Designing a minibinder against a peptidase

Our target was a peptidase, or possibly one domain of it, with this sequence: MTCIAVVKHEDKIYMAGDRGASDDGTILALDAPKVWKIGPYLIGYAGSMDGERIRFNFKPTAPNIKDTDKFMQTRFIKELKEFYNEFWVDTSKDGDLGLIIAVRGEIYEHSSGDMSLSKYMLPYLAMGSGAEYAYGVLYATDKQKNARNRVVQAVNAAIKFNPSCMGPVDIVSL

Our starting point was a minibinder of 74 residues: MKIERDENGNITIIAETEKKLFIAKVAPDPQGIETALVKIIDKKTGKLEGDPYLLQADEEEAIEAIKEDIEDYG

Here is the predicted structure of the unmutated complex.
């Protein structure tokens, strides 16, 4: 159970996440973030897979062609599938893992069930059980200049009202 | 702005405006990730301006974040 929020503002991207892990009505804070920076990427995860397995083991190649969308839909997604195979990640529809991936000023949403990578017209995205709370805040704060504070507010709203979300809030940026 | 370093090499960045105090403590988190704990305090009330947050950042990045917050809250 998770809230990940990301905002693109001017030349920067900010991604924030909660630390909640819930099991049958108990919620505890993980000792590791759900969002991290690796090379030119920000990555945030939601779903059943241990995010530490991704954080330690998935090392995507930096984009090496000018067309970022093309690189993501070819080399990146192939490397991600190879990682899932190598580390026995269940990509069946019942074990669906979600990632938000930011790179070169672009934000992508990934679902492991169909190996999708989607890019939307909005300059923000949210994911996880807390996503609806985060979307409400991001919509309301679209004129706020400090995008870092926008994503903090978005994740804090999920923490406040969603019993499956828990602080602290971690933030990464590009 | 002032930068203080403790005996373990951890850094505290302190800045202020007429009304606000900005503090970022930069240290490794439990997983070894260099992280800034950021607080903004209203000097008149002594209360936090919103919740503290954890920014994955080195010293230079934390300084820049404080400058941005000064522009927004100062």

The site on the target combined a helix bearing R148, N149, V152 and N156, a strand running from V169 to I171, and loop residues including R19, Q144, N146 and P168. All the structures and binding outcomes here were computed, not measured. A script chose the substitutions, and each mutant was built from and compared with the best design so far, which I will call the working design.

We began with A65L, which by prediction probably bound the target better. The starting design had no reliable placement on the target. With leucine in its helix, the binder took up a defined position, where L65 lay against the target's Y14 and R148 and had a backbone hydrogen bond with R148. The larger nonpolar side chain plausibly reached surface that alanine could not, including the hydrocarbon stem of the arginine. This mutant became the working design.

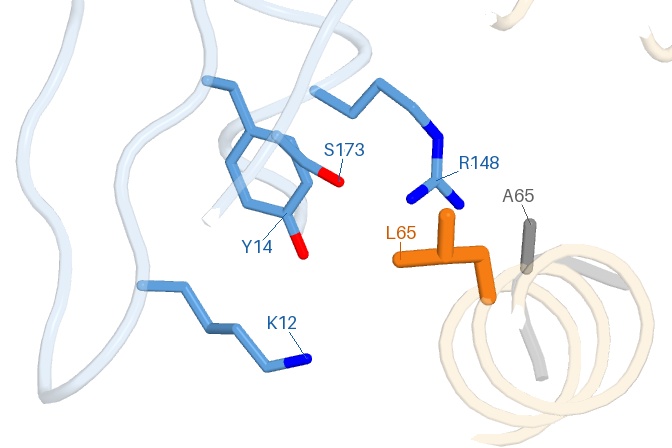
A65L is shown near the target's Y14 and R148, with the old side chain gray, the new one orange and target residues blue. Each close-up shows one of several predicted models, with close polar atoms joined by dashes; the text counts only contacts that most of the models share.

Next came L54K with Y73N, and predicted affinity declined steeply. The binder's L54 had rested on the target's P168 and D170 and paired its backbone with V169 and I171, as neighboring strands do in a sheet. The binder's Y73 had touched the target's N146 and N149, hydrogen bonding to the latter. The mutant could not be placed reliably. Both substitutions put more polar groups at packing positions, so either could have been responsible, and neither was kept.

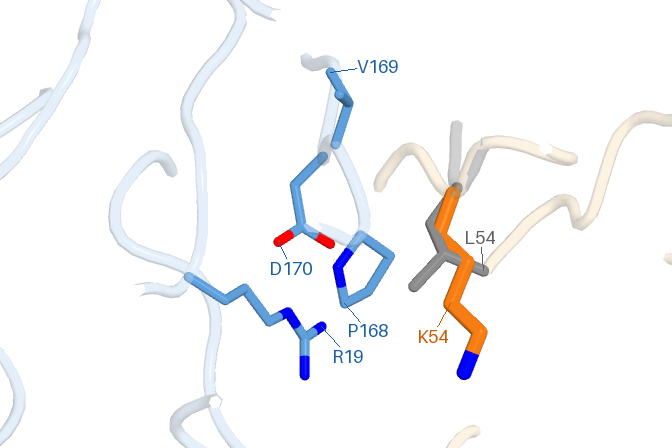
L54K is laid onto the earlier design's pose beside the target's R19, P168, V169 and D170.

The mutant with D29E and Q56G was expected to bind far less tightly than the working design. The binder's D29 had formed a salt bridge with the target's R19, while Q56 had hydrogen bonded to the backbone of the target's V35, paired with I171 and leaned on V172. No convincing complex remained. Glycine removes a side chain and tends to loosen a strand, and glutamate pushes a charge farther out, but their effects could not be separated.

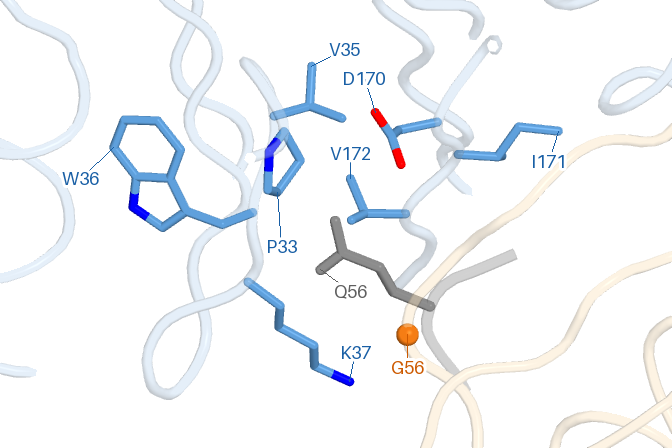
Q56G is laid onto the earlier design's pose near the target's V35, I171 and V172.

D72E, according to the prediction, probably bound much worse. In the binder's helix, D72 had sat against the target's K145 and N146 and hydrogen bonded to N146. With glutamate, the binder's position became uncertain. Notice that the charge stayed the same, which suggested that the reach of this side chain mattered.

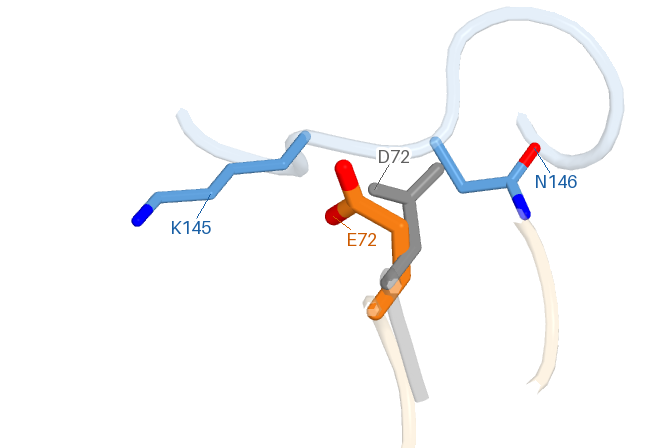
D72E appears with the target's K145 and N146.

For E61V, computed affinity fell far below that of the working design. The binder's E61, also in the helix, had made a salt bridge with the target's K37, and the mutant had no dependable binding arrangement. Valine cannot pair with a lysine's charge, and its branched shape suits a helix poorly. Either cost might have explained the loss.

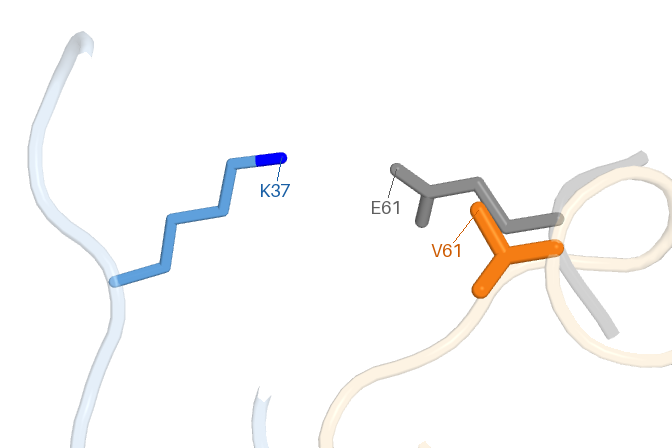
E61V is laid onto the earlier design's pose next to the target's K37.

D51A was predicted to bind more tightly than the working design. The binder's D51, in a loop, had made no consistent contact, whereas A51 had a backbone hydrogen bond with the target's N156. The whole binder also shifted. Its P52 now paired backbones with the target's V169, its Y53 settled against that same valine, and its E68 gained a backbone hydrogen bond with the target's N146. In exchange, the binder's D29 lost its salt bridge to the target's R19, and its Q31 let go of the target's D31 and A32.

My reading was that a small, uncharged residue let this loop settle closer and extend the strand pairing. D51A joined A65L in the working design.

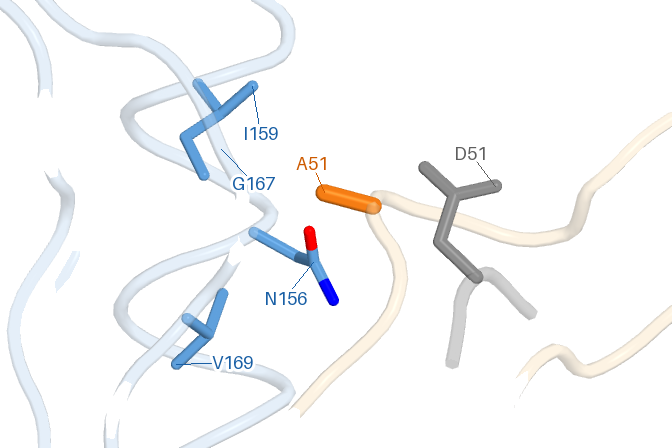
D51A appears among the target's N156, I159, G167 and V169.

P52V probably bound much worse, as modelled. The binder's P52 had supplied the new backbone pairing with the target's V169, and with valine the complex was no longer well defined. A backbone contact alone did not explain a need for proline, though its rigid ring may have held the loop in a suitable shape.

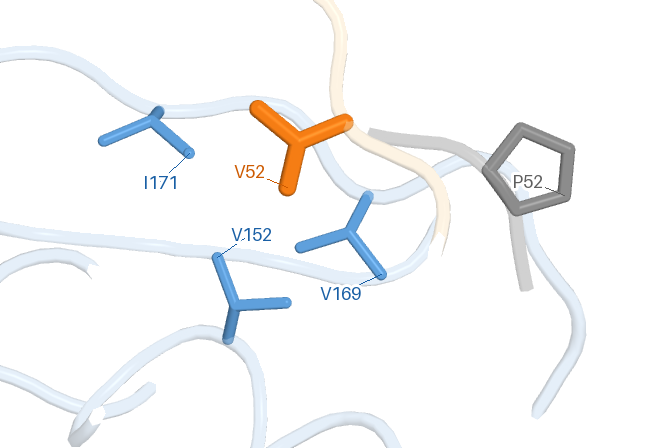
P52V is laid onto the earlier design's pose near the target's V152, V169 and I171.

With Q31A, predicted affinity dropped sharply. The binder's Q31 by then only grazed the target's R55, yet the alanine mutant had no trustworthy placement. The contacts did not explain this result.

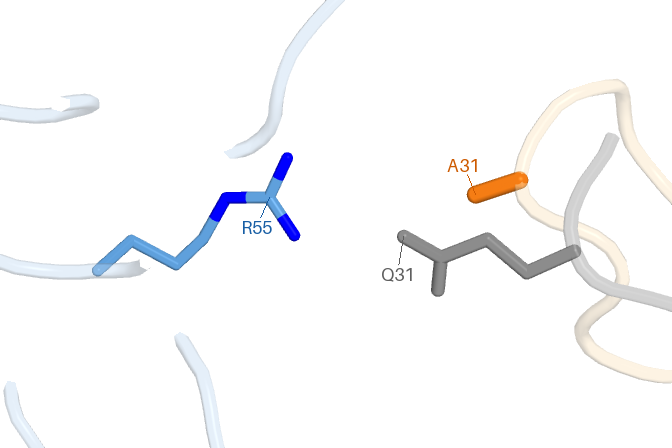
Q31A is laid onto the earlier design's pose beside the target's R55.

L65F together with D69T was expected to weaken binding greatly. The binder's L65 had rested against the target's R148. Its D69, a helical turn away, had formed a salt bridge with that arginine, a hydrogen bond with the target's N146, and both packing and a backbone hydrogen bond with N149. The mutant found no clear position. Threonine removed the negative charge and phenylalanine added bulk, so I could not assign the loss to either alone.

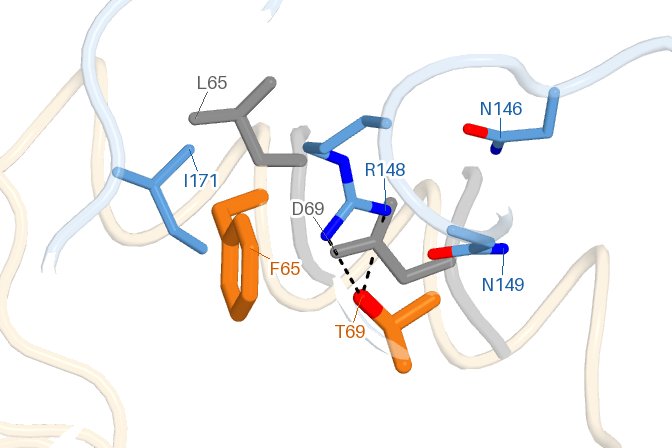
L65F and D69T appear with the target's N146, R148, N149 and I171.

The mutant carrying P52W and D69Q probably bound far worse, the prediction indicated. It altered both the binder's proline that paired with the target's V169 and the aspartate that engaged the target's N146, R148 and N149, and no reliable complex emerged. Glutamine can hydrogen bond but cannot make a salt bridge, while tryptophan is bulky and lacks proline's backbone restraint. Both were plausible causes.

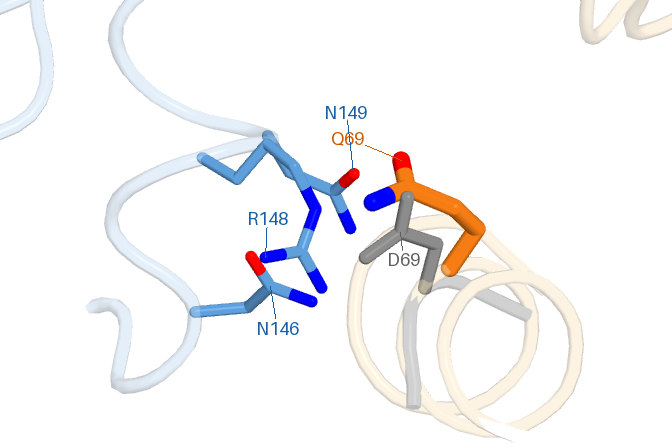
D69Q is laid onto the earlier design's pose near the target's N146, R148 and N149.

A51H brought a large decline in computed affinity. Where the binder's A51 had its backbone hydrogen bond with the target's N156, histidine left the binder without a settled position. Alanine had now outperformed both aspartate and histidine, which suggested that there was little room here.

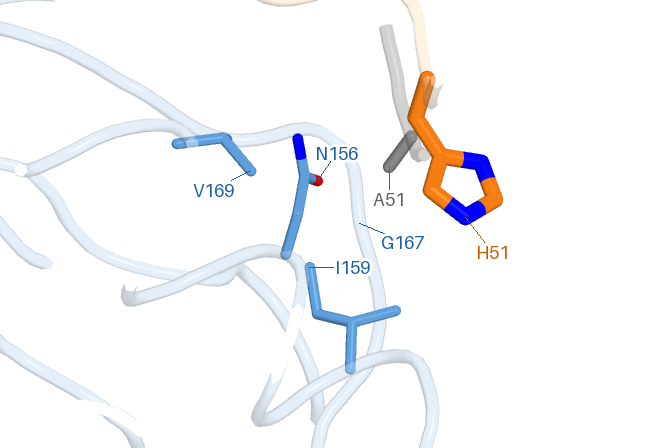
A51H appears among the target's N156, I159, G167 and V169.

D72N was predicted to hold the target far less tightly. In the shifted arrangement, the binder's D72 had touched and hydrogen bonded to the target's Q144 and N149. Asparagine is almost the same size but neutral, and it gave no dependable placement. Taken with D72E, this implied that the position needed both a short side chain and a negative charge. The working design still carried only A65L and D51A.

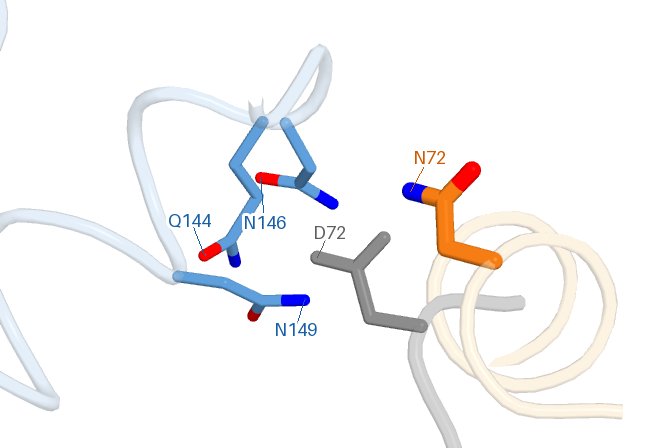
D72N is laid onto the earlier design's pose beside the target's Q144, N146 and N149.

Then came L54I with L55F, a mutant that the prediction said probably bound better. In the binder's strand, I54 did what leucine had done, lying on the target's P168 and pairing with V169 and I171. F55 kept leucine's contact with the target's I171 and also reached R148, while the binder's E68 lost a salt bridge to that arginine. Isoleucine favors strands, and an aromatic ring can lie well against arginine, so either might have helped, although the new contact belonged to F55. Both entered the working design.

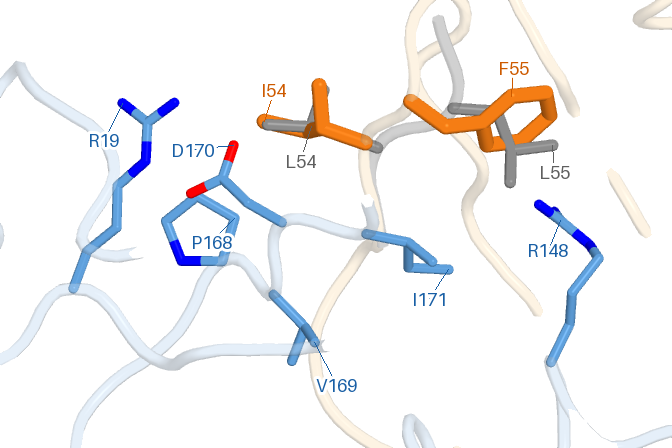
L54I and L55F appear with the target's R148, P168, V169 and I171.

For A51S with F55L, modelled affinity fell a long way. The binder's S51 retained the backbone hydrogen bond with the target's N156, but L55 made only glancing contact with the target's R148 and I171. The salt bridge from the binder's E68 to R148 returned without rescuing the mutant. Lost aromatic packing was a tempting explanation, but serine also added a polar group at a sensitive position, and neither substitution was tested alone.

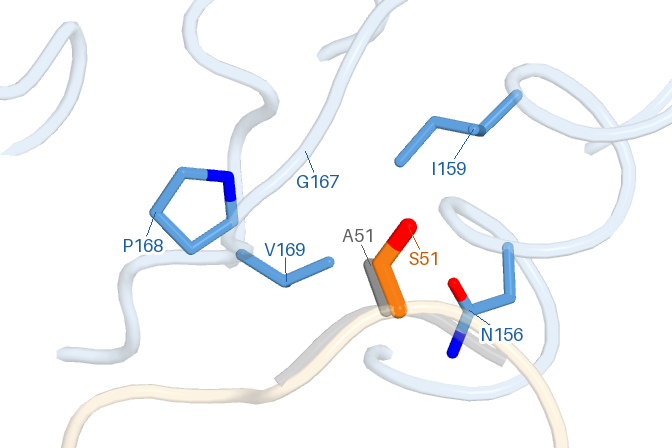
A51S appears near the target's N156, I159, P168 and V169.

L65R was expected to bind much less tightly than the working design. Like leucine, the binder's R65 lay against the target's R148, and it had a backbone hydrogen bond there too, but it brought positive charges close together. The binder's F55 lost its contact with R148, while its E68 again regained the salt bridge. Repulsion and lost packing seemed to outweigh the added polar contacts.

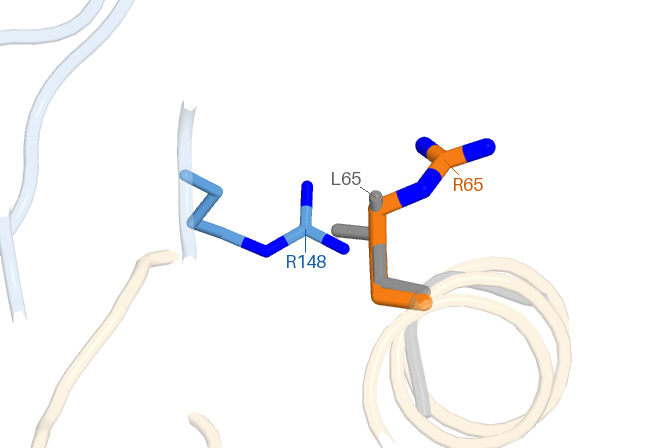
L65R appears beside the target's R148.

A51Y with D69N probably bound far worse, again as a prediction. The binder's A51 had bonded through the backbone with the target's N156, and its D69 had engaged the target's N146, R148 and N149. The mutant could not be positioned with any certainty. Tyrosine may have crowded the loop, and asparagine could not preserve the salt bridge, but their shares of the loss remained unknown.

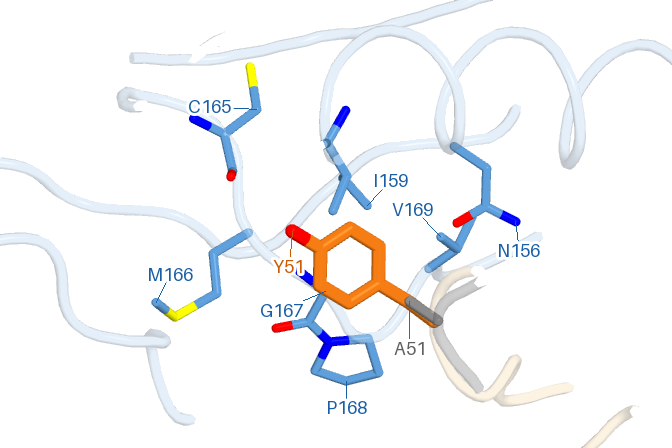
A51Y is laid onto the earlier design's pose near the target's N156, I159, G167 and V169.

The best design overall therefore carried A65L, D51A, L54I and L55F. It was predicted to bind far better than the starting design, with a confidently modelled interface, and this was its sequence: MKIERDENGNITIIAETEKKLFIAKVAPDPQGIETALVKIIDKKTGKLEGAPYIFQADEEEAIELIKEDIEDYG

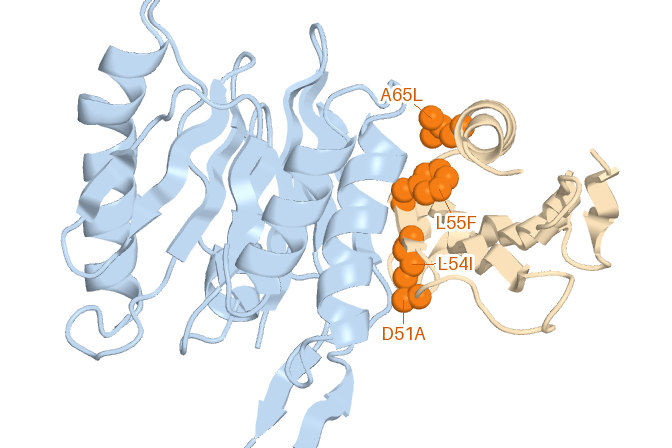
The whole final complex is shown with the target pale blue, the binder pale orange and the side chains that differ from the start as orange spheres.

So what did this target want from a binder? The predictions favored an interface built from a strand and a helix. Binder positions 51 to 55 followed the target's strand from V169 to I171, with a small alanine at 51 near the target's N156, proline at 52, tyrosine at 53 against the target's V152, V169 and I171, a branched nonpolar residue at 54, and an aromatic ring at 55 spanning the target's I171 and R148. The gain from 54 and 55 was seen only as a pair.

On the binder's helix, the predictions favored leucine at 65 against the target's R148, aspartate at 69 to meet that arginine's charge and the neighboring asparagines, and aspartate at 72 facing the target's Q144 and N149. The binder's E68 added a backbone hydrogen bond with the target's N146. The case for 69 was less direct than for 72, because 69 never changed alone. The things to avoid were bulk or charge at 51, loss of the proline at 52, positive charge at 65, and longer or neutral substitutes for the aspartates. Even the binder's Q31, at the fringe of the interface, was best left alone.